Target, THUMP domain-containing protein: MTDIEAAIREAFEHTEYDLGSVAVNRRQVRVPVIEEGADPDALRAVIEEALGADALATVTVTTERIAGEDTVGTVVSFRYRG

Starting nanobody binder, numbered sequentially along the chain: QLQLVETGGGLVKPGGSLRLSCVVSGFVSRFLALAWVRQAPGKELEWVSSIRLDGNIKYYEDSVKGRFTISTDNAKNTLYLQMSSLKPEDTAVYYCARVKRRGNRDYYTHWGQGTQVTVSS

Computed backbone of the complex, before any changes:
Amino acid sequence: MTDIEAAIREAFEHTEYDLGSVAVNRRQVRVPVIEEGADPDALRAVIEEALGADALATVTVTTERIAGEDTVGTVVSFRYRG
Amino acid sequence: QLQLVETGGGLVKPGGSLRLSCVVSGFVSRFLALAWVRQAPGKELEWVSSIRLDGNIKYYEDSVKGRFTISTDNAKNTLYLQMSSLKPEDTAVYYCARVKRRGNRDYYTHWGQGTQVTVSS
């Protein structure tokens, strides 16, 4: 588990949200939340608590079917600049 | 090390009121979700009410709607359940629990030790 993934998982542990498989490829990060229609601003705030207020660039939030789940998730993708 | 401690239970007559408290300690996020869950003698655990702190979104089991109110005091890290118009069937141990959501299902990861509520003549 990368340091980025570990920080994200720790921050989400203290929330109502549950995660799928977090992906980190160099500075590109993908955070799947196993809840359809989760509030993008809330998810961004949790990630910012984990990584720092200015650590996120090029943030996109999408709705995607998550492998191994019987529901769609809310996926936050961003470039880490920290 | 999220910890939950319930207080405020007791003996009350039908039609009476009682306020339960759950003091939450350890790391507390504004994105936390909390619930009251009860267990009557010889019965399964029964969800009573939940709150999502972000947006102050409250949910109630049908049999308690209009009689119970869930709330929080963020300054004291305390969850409340205000119970009124109490009935004998509300007799149970009431637990405070931390809620996680996965898909369309909720599950509980941290529990208090419970507080007894007895509604009897």

Nothing here is measured in a lab: every structure is modelled, and each effect is judged from the predicted interface.

## Variant 1: position 29

Introducing Ser29 to His into the binder leaves its predicted affinity about unchanged. Serine rests against target His14, while histidine also reaches Thr15 and hydrogen-bonds to Glu49. Binder Phe31 loses contact with target Ala45, which may offset the gain. The starting design remains the current lead.

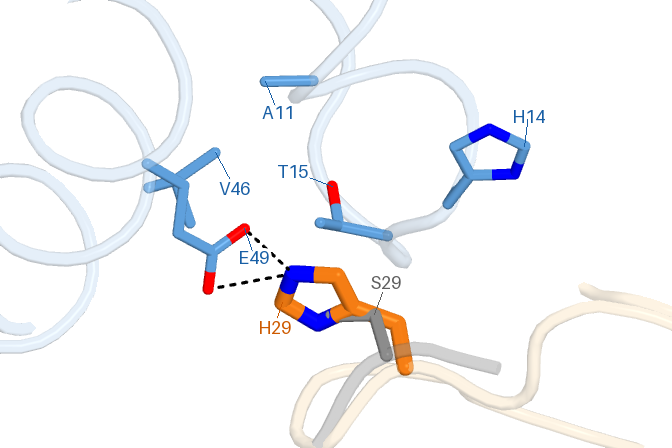
Binder Ser29 to His, with the old side chain gray, the new one orange, and target residues including His14, Thr15 and Glu49 blue. Here and below, any dashes link polar atoms that lie close in one sampled model; the text counts only contacts that most of the models share.

## Variant 2: position 32

Outcome for Leu32 to Met: predicted tighter than the current lead. Leucine grazes target His14 and Glu16, and methionine also brushes Thr15, while binder Phe31 leaves target Tyr17. These small shifts do not explain the gain. Met32 is carried forward.

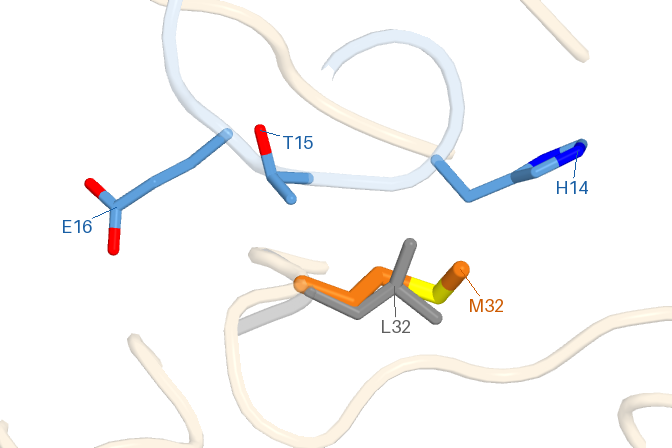
Binder Leu32 to Met beside target His14, Thr15 and Glu16.

## Variant 3: position 103

With Gly103 to Phe, the binder is predicted to bind more weakly than the current lead. The backbone hydrogen bond to target Ile34 persists, and the ring adds packing against Ile34, Glu69 and Thr71. However, binder Arg102 loses its hydrogen bond to the target Leu19 backbone, and a nonpolar ring may be a poor neighbour for Glu69. Glycine stays.

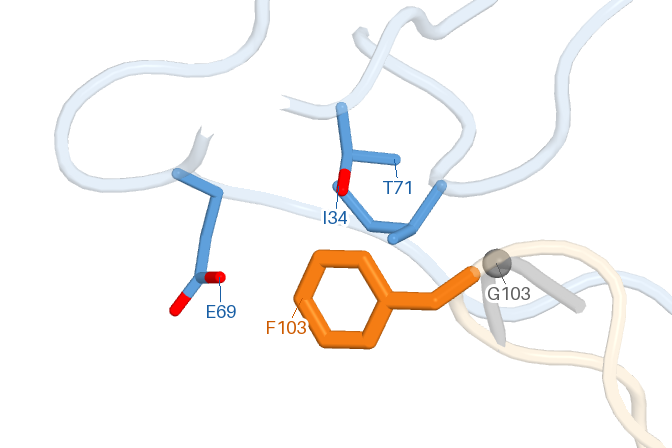
Binder Gly103 to Phe beside target Ile34, Glu69 and Thr71.

## Variant 4: position 100

Lys100 to Trp versus the current lead: a large predicted advantage to the lead. Lysine hydrogen-bonds to the target backbone at Phe12, Glu13, Thr15 and Tyr17 and lies against Glu16. The variant cannot be placed reliably, plausibly because a bulky ring cannot replace a small charged tip among backbone carbonyls.

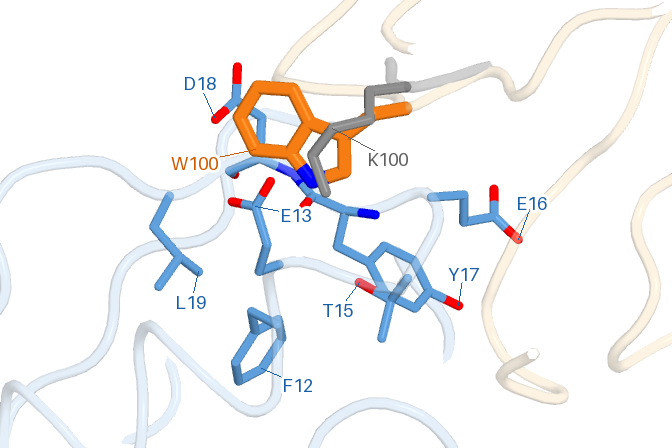
Binder Lys100 to Trp, overlaid on the earlier pose, near target Phe12, Glu13, Thr15 and Tyr17.

## Variant 5: position 32

Introducing Met32 to Tyr sharply decreases predicted affinity. Methionine only skims target His14, Thr15 and Glu16, yet with tyrosine no dependable binding mode emerges. The position probably has room for leucine or methionine but not a rigid ring.

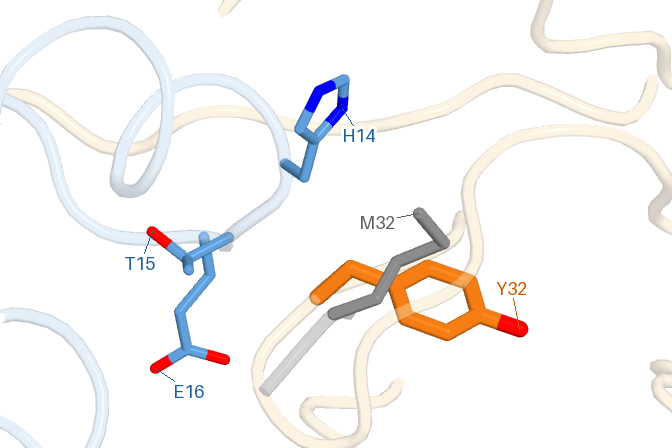
Binder Met32 to Tyr beside target His14, Thr15 and Glu16.

## Variant 6: position 27

Outcome for Phe27 to Asp: predicted far looser than the current lead. Phenylalanine lies against target His14, whereas the variant's placement is uncertain. Aspartate likely gives up that packing while bringing negative charge toward an acidic surface.

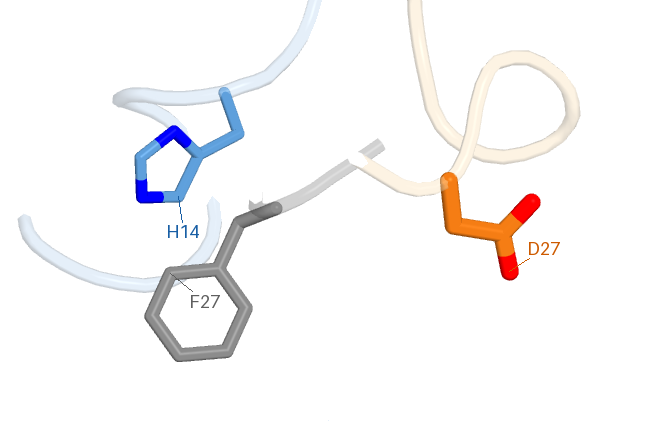
Binder Phe27 to Asp, overlaid on the earlier pose, near target His14.

## Variant 7: positions 55 and 103

With Gly55 to Lys and Gly103 to Tyr together, the binder is predicted to bind more strongly than the current lead. Position 55, previously without a stable partner, forms a salt bridge with target Asp39. Tyr103 keeps the backbone bond to target Ile34, packs against Ile34 and Thr71, and hydrogen-bonds to Glu69, which phenylalanine's ring cannot do. Binder Arg30 and Arg101 gain salt bridges with target Glu49 and Glu35, respectively. Neither substitution can be credited alone, and both are carried forward.

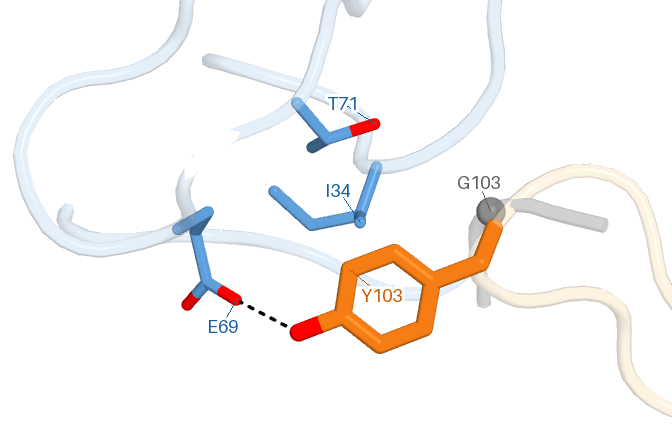
Binder Gly103 to Tyr beside target Ile34, Glu69 and Thr71.

## Variant 8: position 102

Arg102 to Tyr versus the current lead: the prediction strongly favors the lead. Arginine pairs with target Asp18 and Glu69 and touches Ile34. Tyrosine instead hydrogen-bonds to target Glu13, and binder Arg101 loses its backbone bond to target Glu16, suggesting a displaced loop.

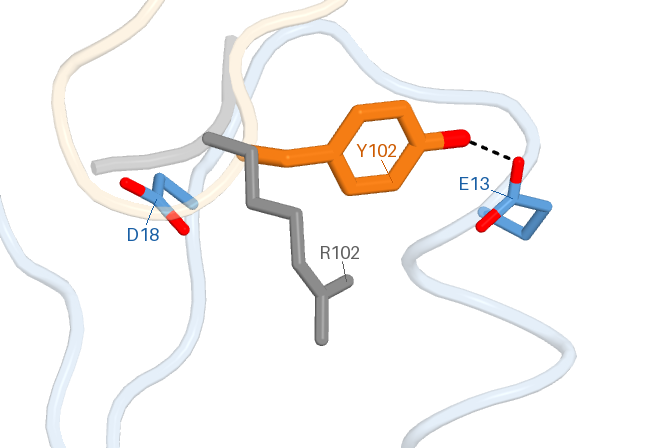
Binder Arg102 to Tyr near target Glu13 and Asp18, with the old binder overlaid on the new pose.

## Variant 9: position 99

Introducing Val99 to Lys greatly decreases predicted affinity. Valine hardly reaches target Glu16, while lysine forms a salt bridge with it. Binder Phe31, however, loses its backbone bond to that glutamate and its contact with target Ala42. The new charge pair appears to disrupt more than it supplies.

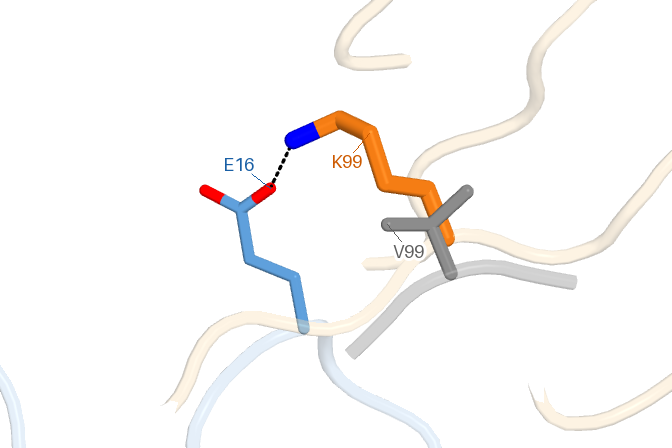
Binder Val99 to Lys beside target Glu16.

## Variant 10: position 31

Outcome for Phe31 to Met: predicted much looser than the current lead. Phenylalanine covers target Thr15, Ala42, Ala45 and Val46 and bonds to Glu16 backbone to backbone. Methionine yields no trustworthy arrangement, suggesting that this largely nonpolar patch needs the ring's shape as well as hydrophobicity.

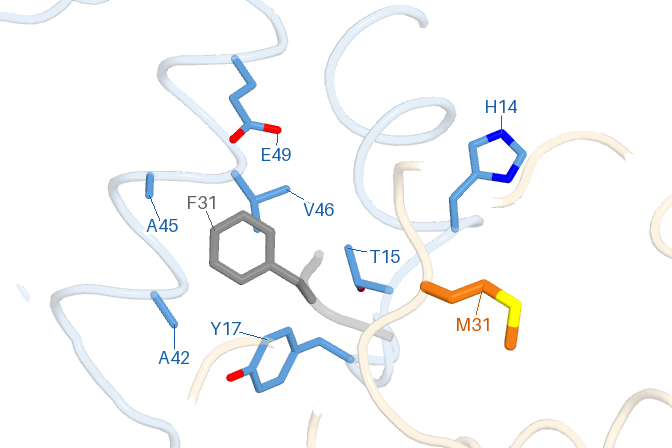
Binder Phe31 to Met, overlaid on the earlier pose, near target Thr15, Ala42, Ala45 and Val46.

## Variant 11: position 54

With Asp54 to Phe, the binder is predicted to bind more strongly than the current lead. Aspartate sits near the similarly charged target Asp39, whereas phenylalanine lies on the target helix at Asp41, Ala42 and Ala45. Binder Lys55 adds a salt bridge with target Asp41. Relieved repulsion and new packing probably both help. Phe54 is carried forward.

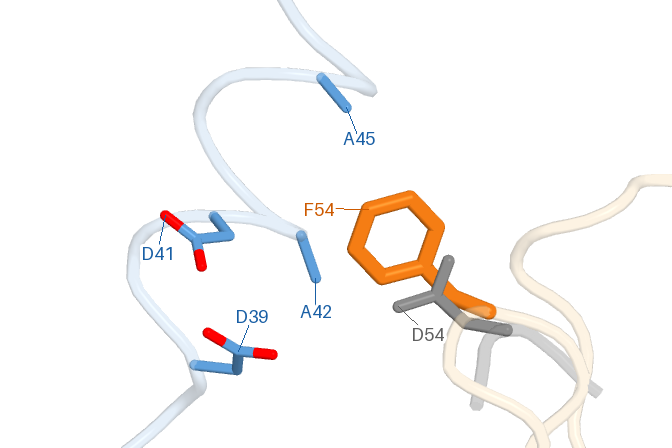
Binder Asp54 to Phe beside target Asp39, Asp41, Ala42 and Ala45.

## Variant 12: positions 31 and 54

Phe31 to Leu with Phe54 to Arg versus the current lead: a large predicted advantage to the lead. Leu31 loses contact with target Ala45 and the backbone bond to Glu16. Arg54 still touches target Ala42 and Ala45, but both it and binder Lys55 lose Asp41. Removing either ring could be responsible.

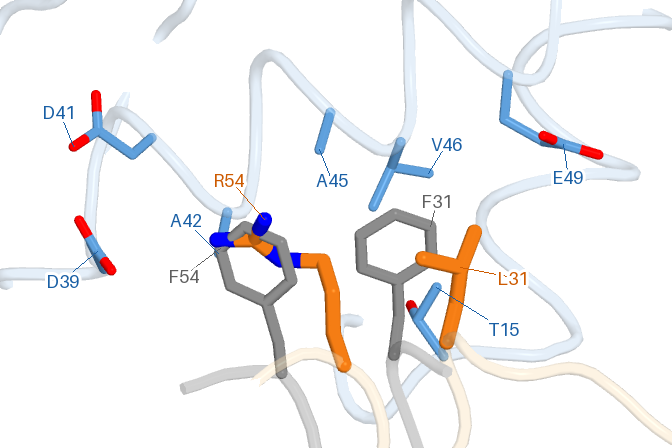
Binder Phe31 to Leu and Phe54 to Arg near target Thr15, Asp41, Ala42, Ala45 and Val46.

## Variant 13: position 27

Introducing Phe27 to Tyr leaves predicted affinity essentially unchanged. Either ring rests on target His14, which binder Arg98 now also touches. The hydroxyl seems to add little, and Phe27 stays.

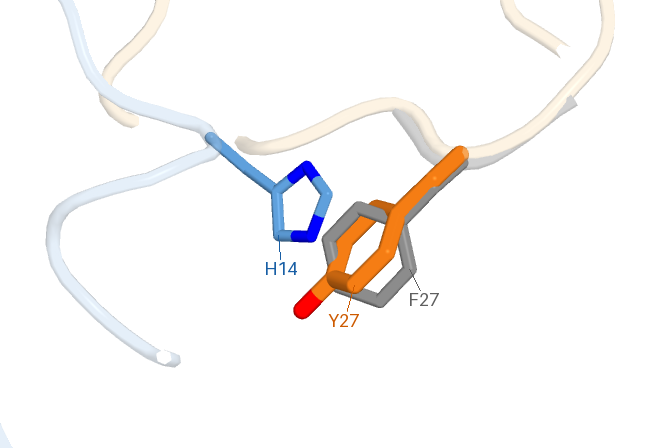
Binder Phe27 to Tyr beside target His14.

## Variant 14: position 31

Outcome for Phe31 to Pro: predicted far looser than the current lead. Proline keeps target Thr15, Val46 and the Glu16 backbone bond, but trades Ala45 and Glu49 for Tyr17 and Ala42. Binder Ser29 also leaves target His14. The backbone bond appears insufficient without the aromatic side chain.

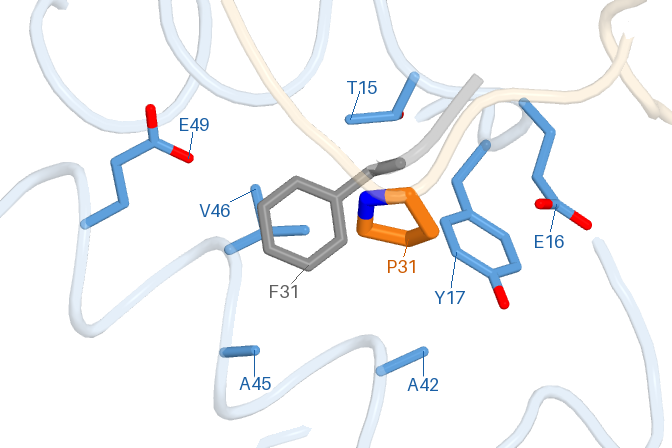
Binder Phe31 to Pro near target Thr15, Glu16, Tyr17, Ala42 and Val46.

## Variant 15: position 102

With Arg102 to Tyr, now alongside Phe54, the binder is predicted to bind much more weakly than the current lead. Salt bridges with target Asp18 and Glu69 again give way to a hydrogen bond with Glu13. Binder Lys100 and Arg101 lose their bridges to target Asp18 and Glu35, so the disturbance seems to spread along the loop.

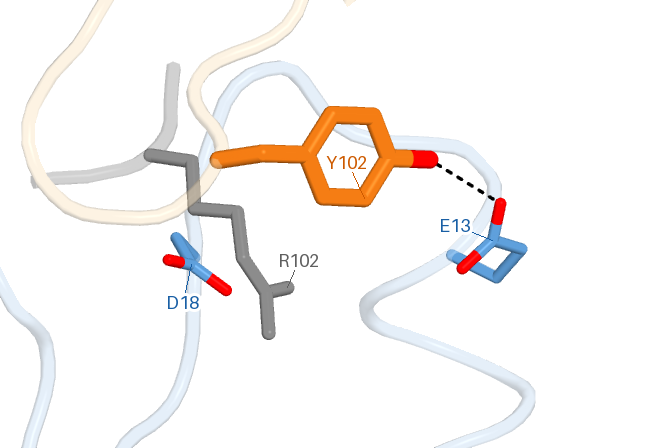
Binder Arg102 to Tyr beside target Glu13 and Asp18, with the old binder superimposed on the new pose.

## Variant 16: position 27

Phe27 to Met versus the current lead: a predicted tie. Methionine preserves the packing against target His14, suggesting that a sizeable uncharged side chain suffices here, aromatic or not. Phe27 stays.

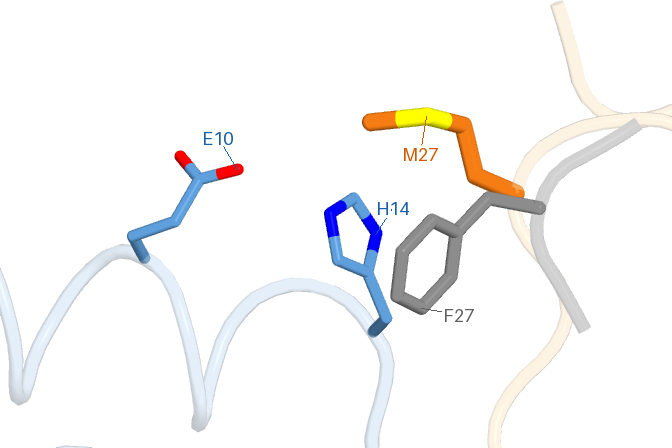
Binder Phe27 to Met near target Glu10 and His14.

## Variant 17: positions 52 and 55

Introducing Arg52 to Ser and Lys55 to Gly greatly decreases predicted affinity. Serine replaces a salt bridge to target Glu16 with a hydrogen bond, and glycine gives up the bridges to Asp39 and Asp41. Binder Phe31 also loses its backbone bond to target Glu16. Lost charge pairing is a likely cause, though each substitution's share is unknown.

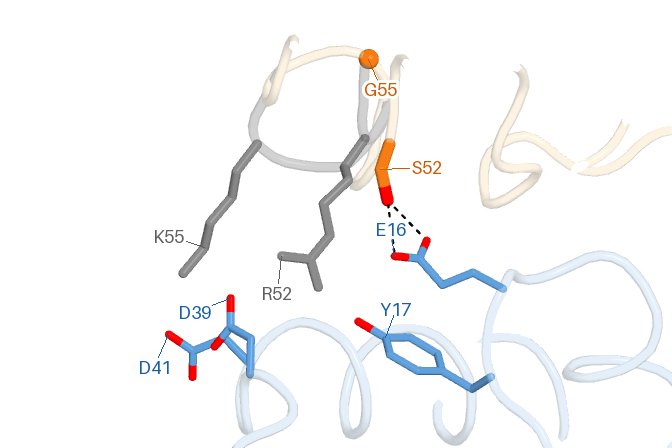
Binder Arg52 to Ser and Lys55 to Gly near target Glu16, Asp39 and Asp41.

## Variant 18: position 100

Outcome for Lys100 to Glu: predicted far looser than the current lead. Lysine bonds to the target backbone at Thr15 and Tyr17 and pairs with Asp18. Glutamate cannot donate those hydrogen bonds and probably repels nearby Asp18. Binder Asn104 also loses hold of target Glu35.

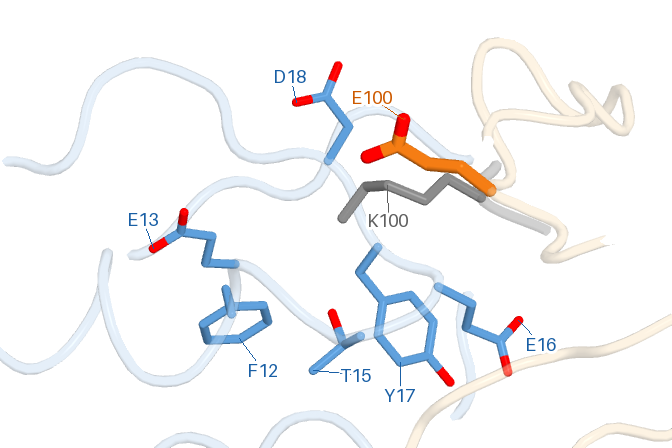
Binder Lys100 to Glu near target Thr15, Glu16, Tyr17 and Asp18.

## Variant 19: positions 102 and 103

With Arg102 to Asn and Tyr103 to Asn, the binder is predicted to bind about as strongly as the current lead. Asn102 lacks arginine's salt bridges but hydrogen-bonds to target Asp18. Asn103 loses target Glu69 but keeps the Ile34 backbone bond and Thr71 contact. Staying engaged with Asp18 may therefore matter more than charge at position 102. The lead is unchanged.

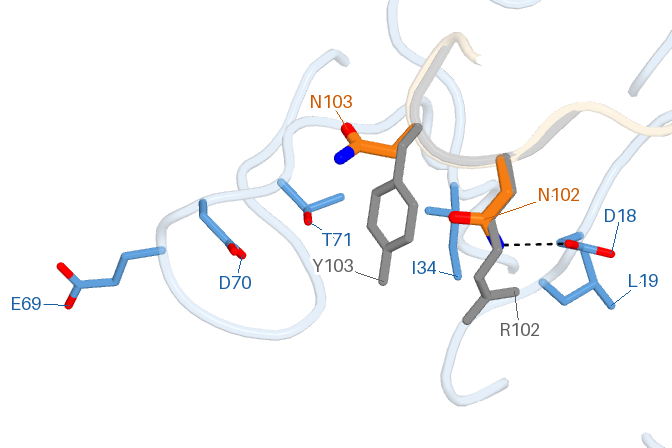
Binder Arg102 to Asn and Tyr103 to Asn near target Asp18, Ile34, Glu69 and Thr71.

## Final design

The best design carries Leu32 to Met, Asp54 to Phe, Gly55 to Lys and Gly103 to Tyr, and is predicted to bind far better than the start.

Final sequence: QLQLVETGGGLVKPGGSLRLSCVVSGFVSRFMALAWVRQAPGKELEWVSSIRLFKNIKYYEDSVKGRFTISTDNAKNTLYLQMSSLKPEDTAVYYCARVKRRYNRDYYTHWGQGTQVTVSS

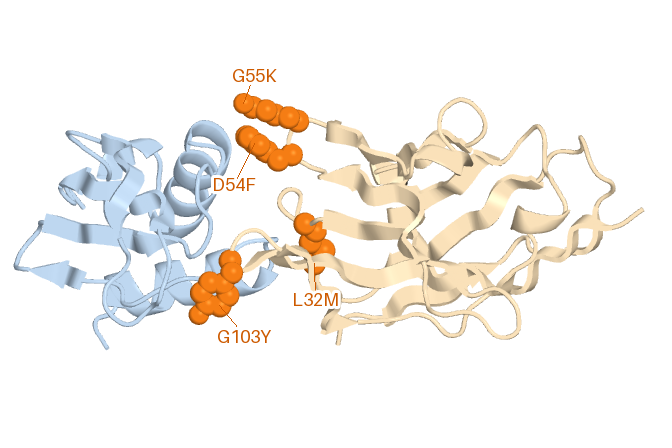
The final complex, with the target pale blue, the binder pale orange, and side chains that differ from the start as orange spheres.

## What this target wants

The predictions favor positive charge facing the target's acidic residues and aromatic rings on its helix. Binder Lys100 suits the target backbone around Thr15 and Tyr17 and the charge of Asp18. Binder Arg52 and Lys55, removed only as a pair, complement target Glu16, Asp39 and Asp41. Binder Phe31 and Phe54 cover the helical patch around target Ala45, and every variant replacing Phe31 fares far worse.

Elsewhere on the binder, the predictions favor methionine at 32 and accept phenylalanine, tyrosine or methionine at 27. Positions 102 and 103 take arginine and tyrosine or a pair of asparagines, either way holding target Asp18 and the Ile34 backbone.

They disfavor acidic side chains at binder positions 27, 54 and 100, bulky rings at 32, 100 and 102, lysine at 99, and phenylalanine at 103. New contacts seem to offer little when they displace existing hydrogen bonds to the target backbone.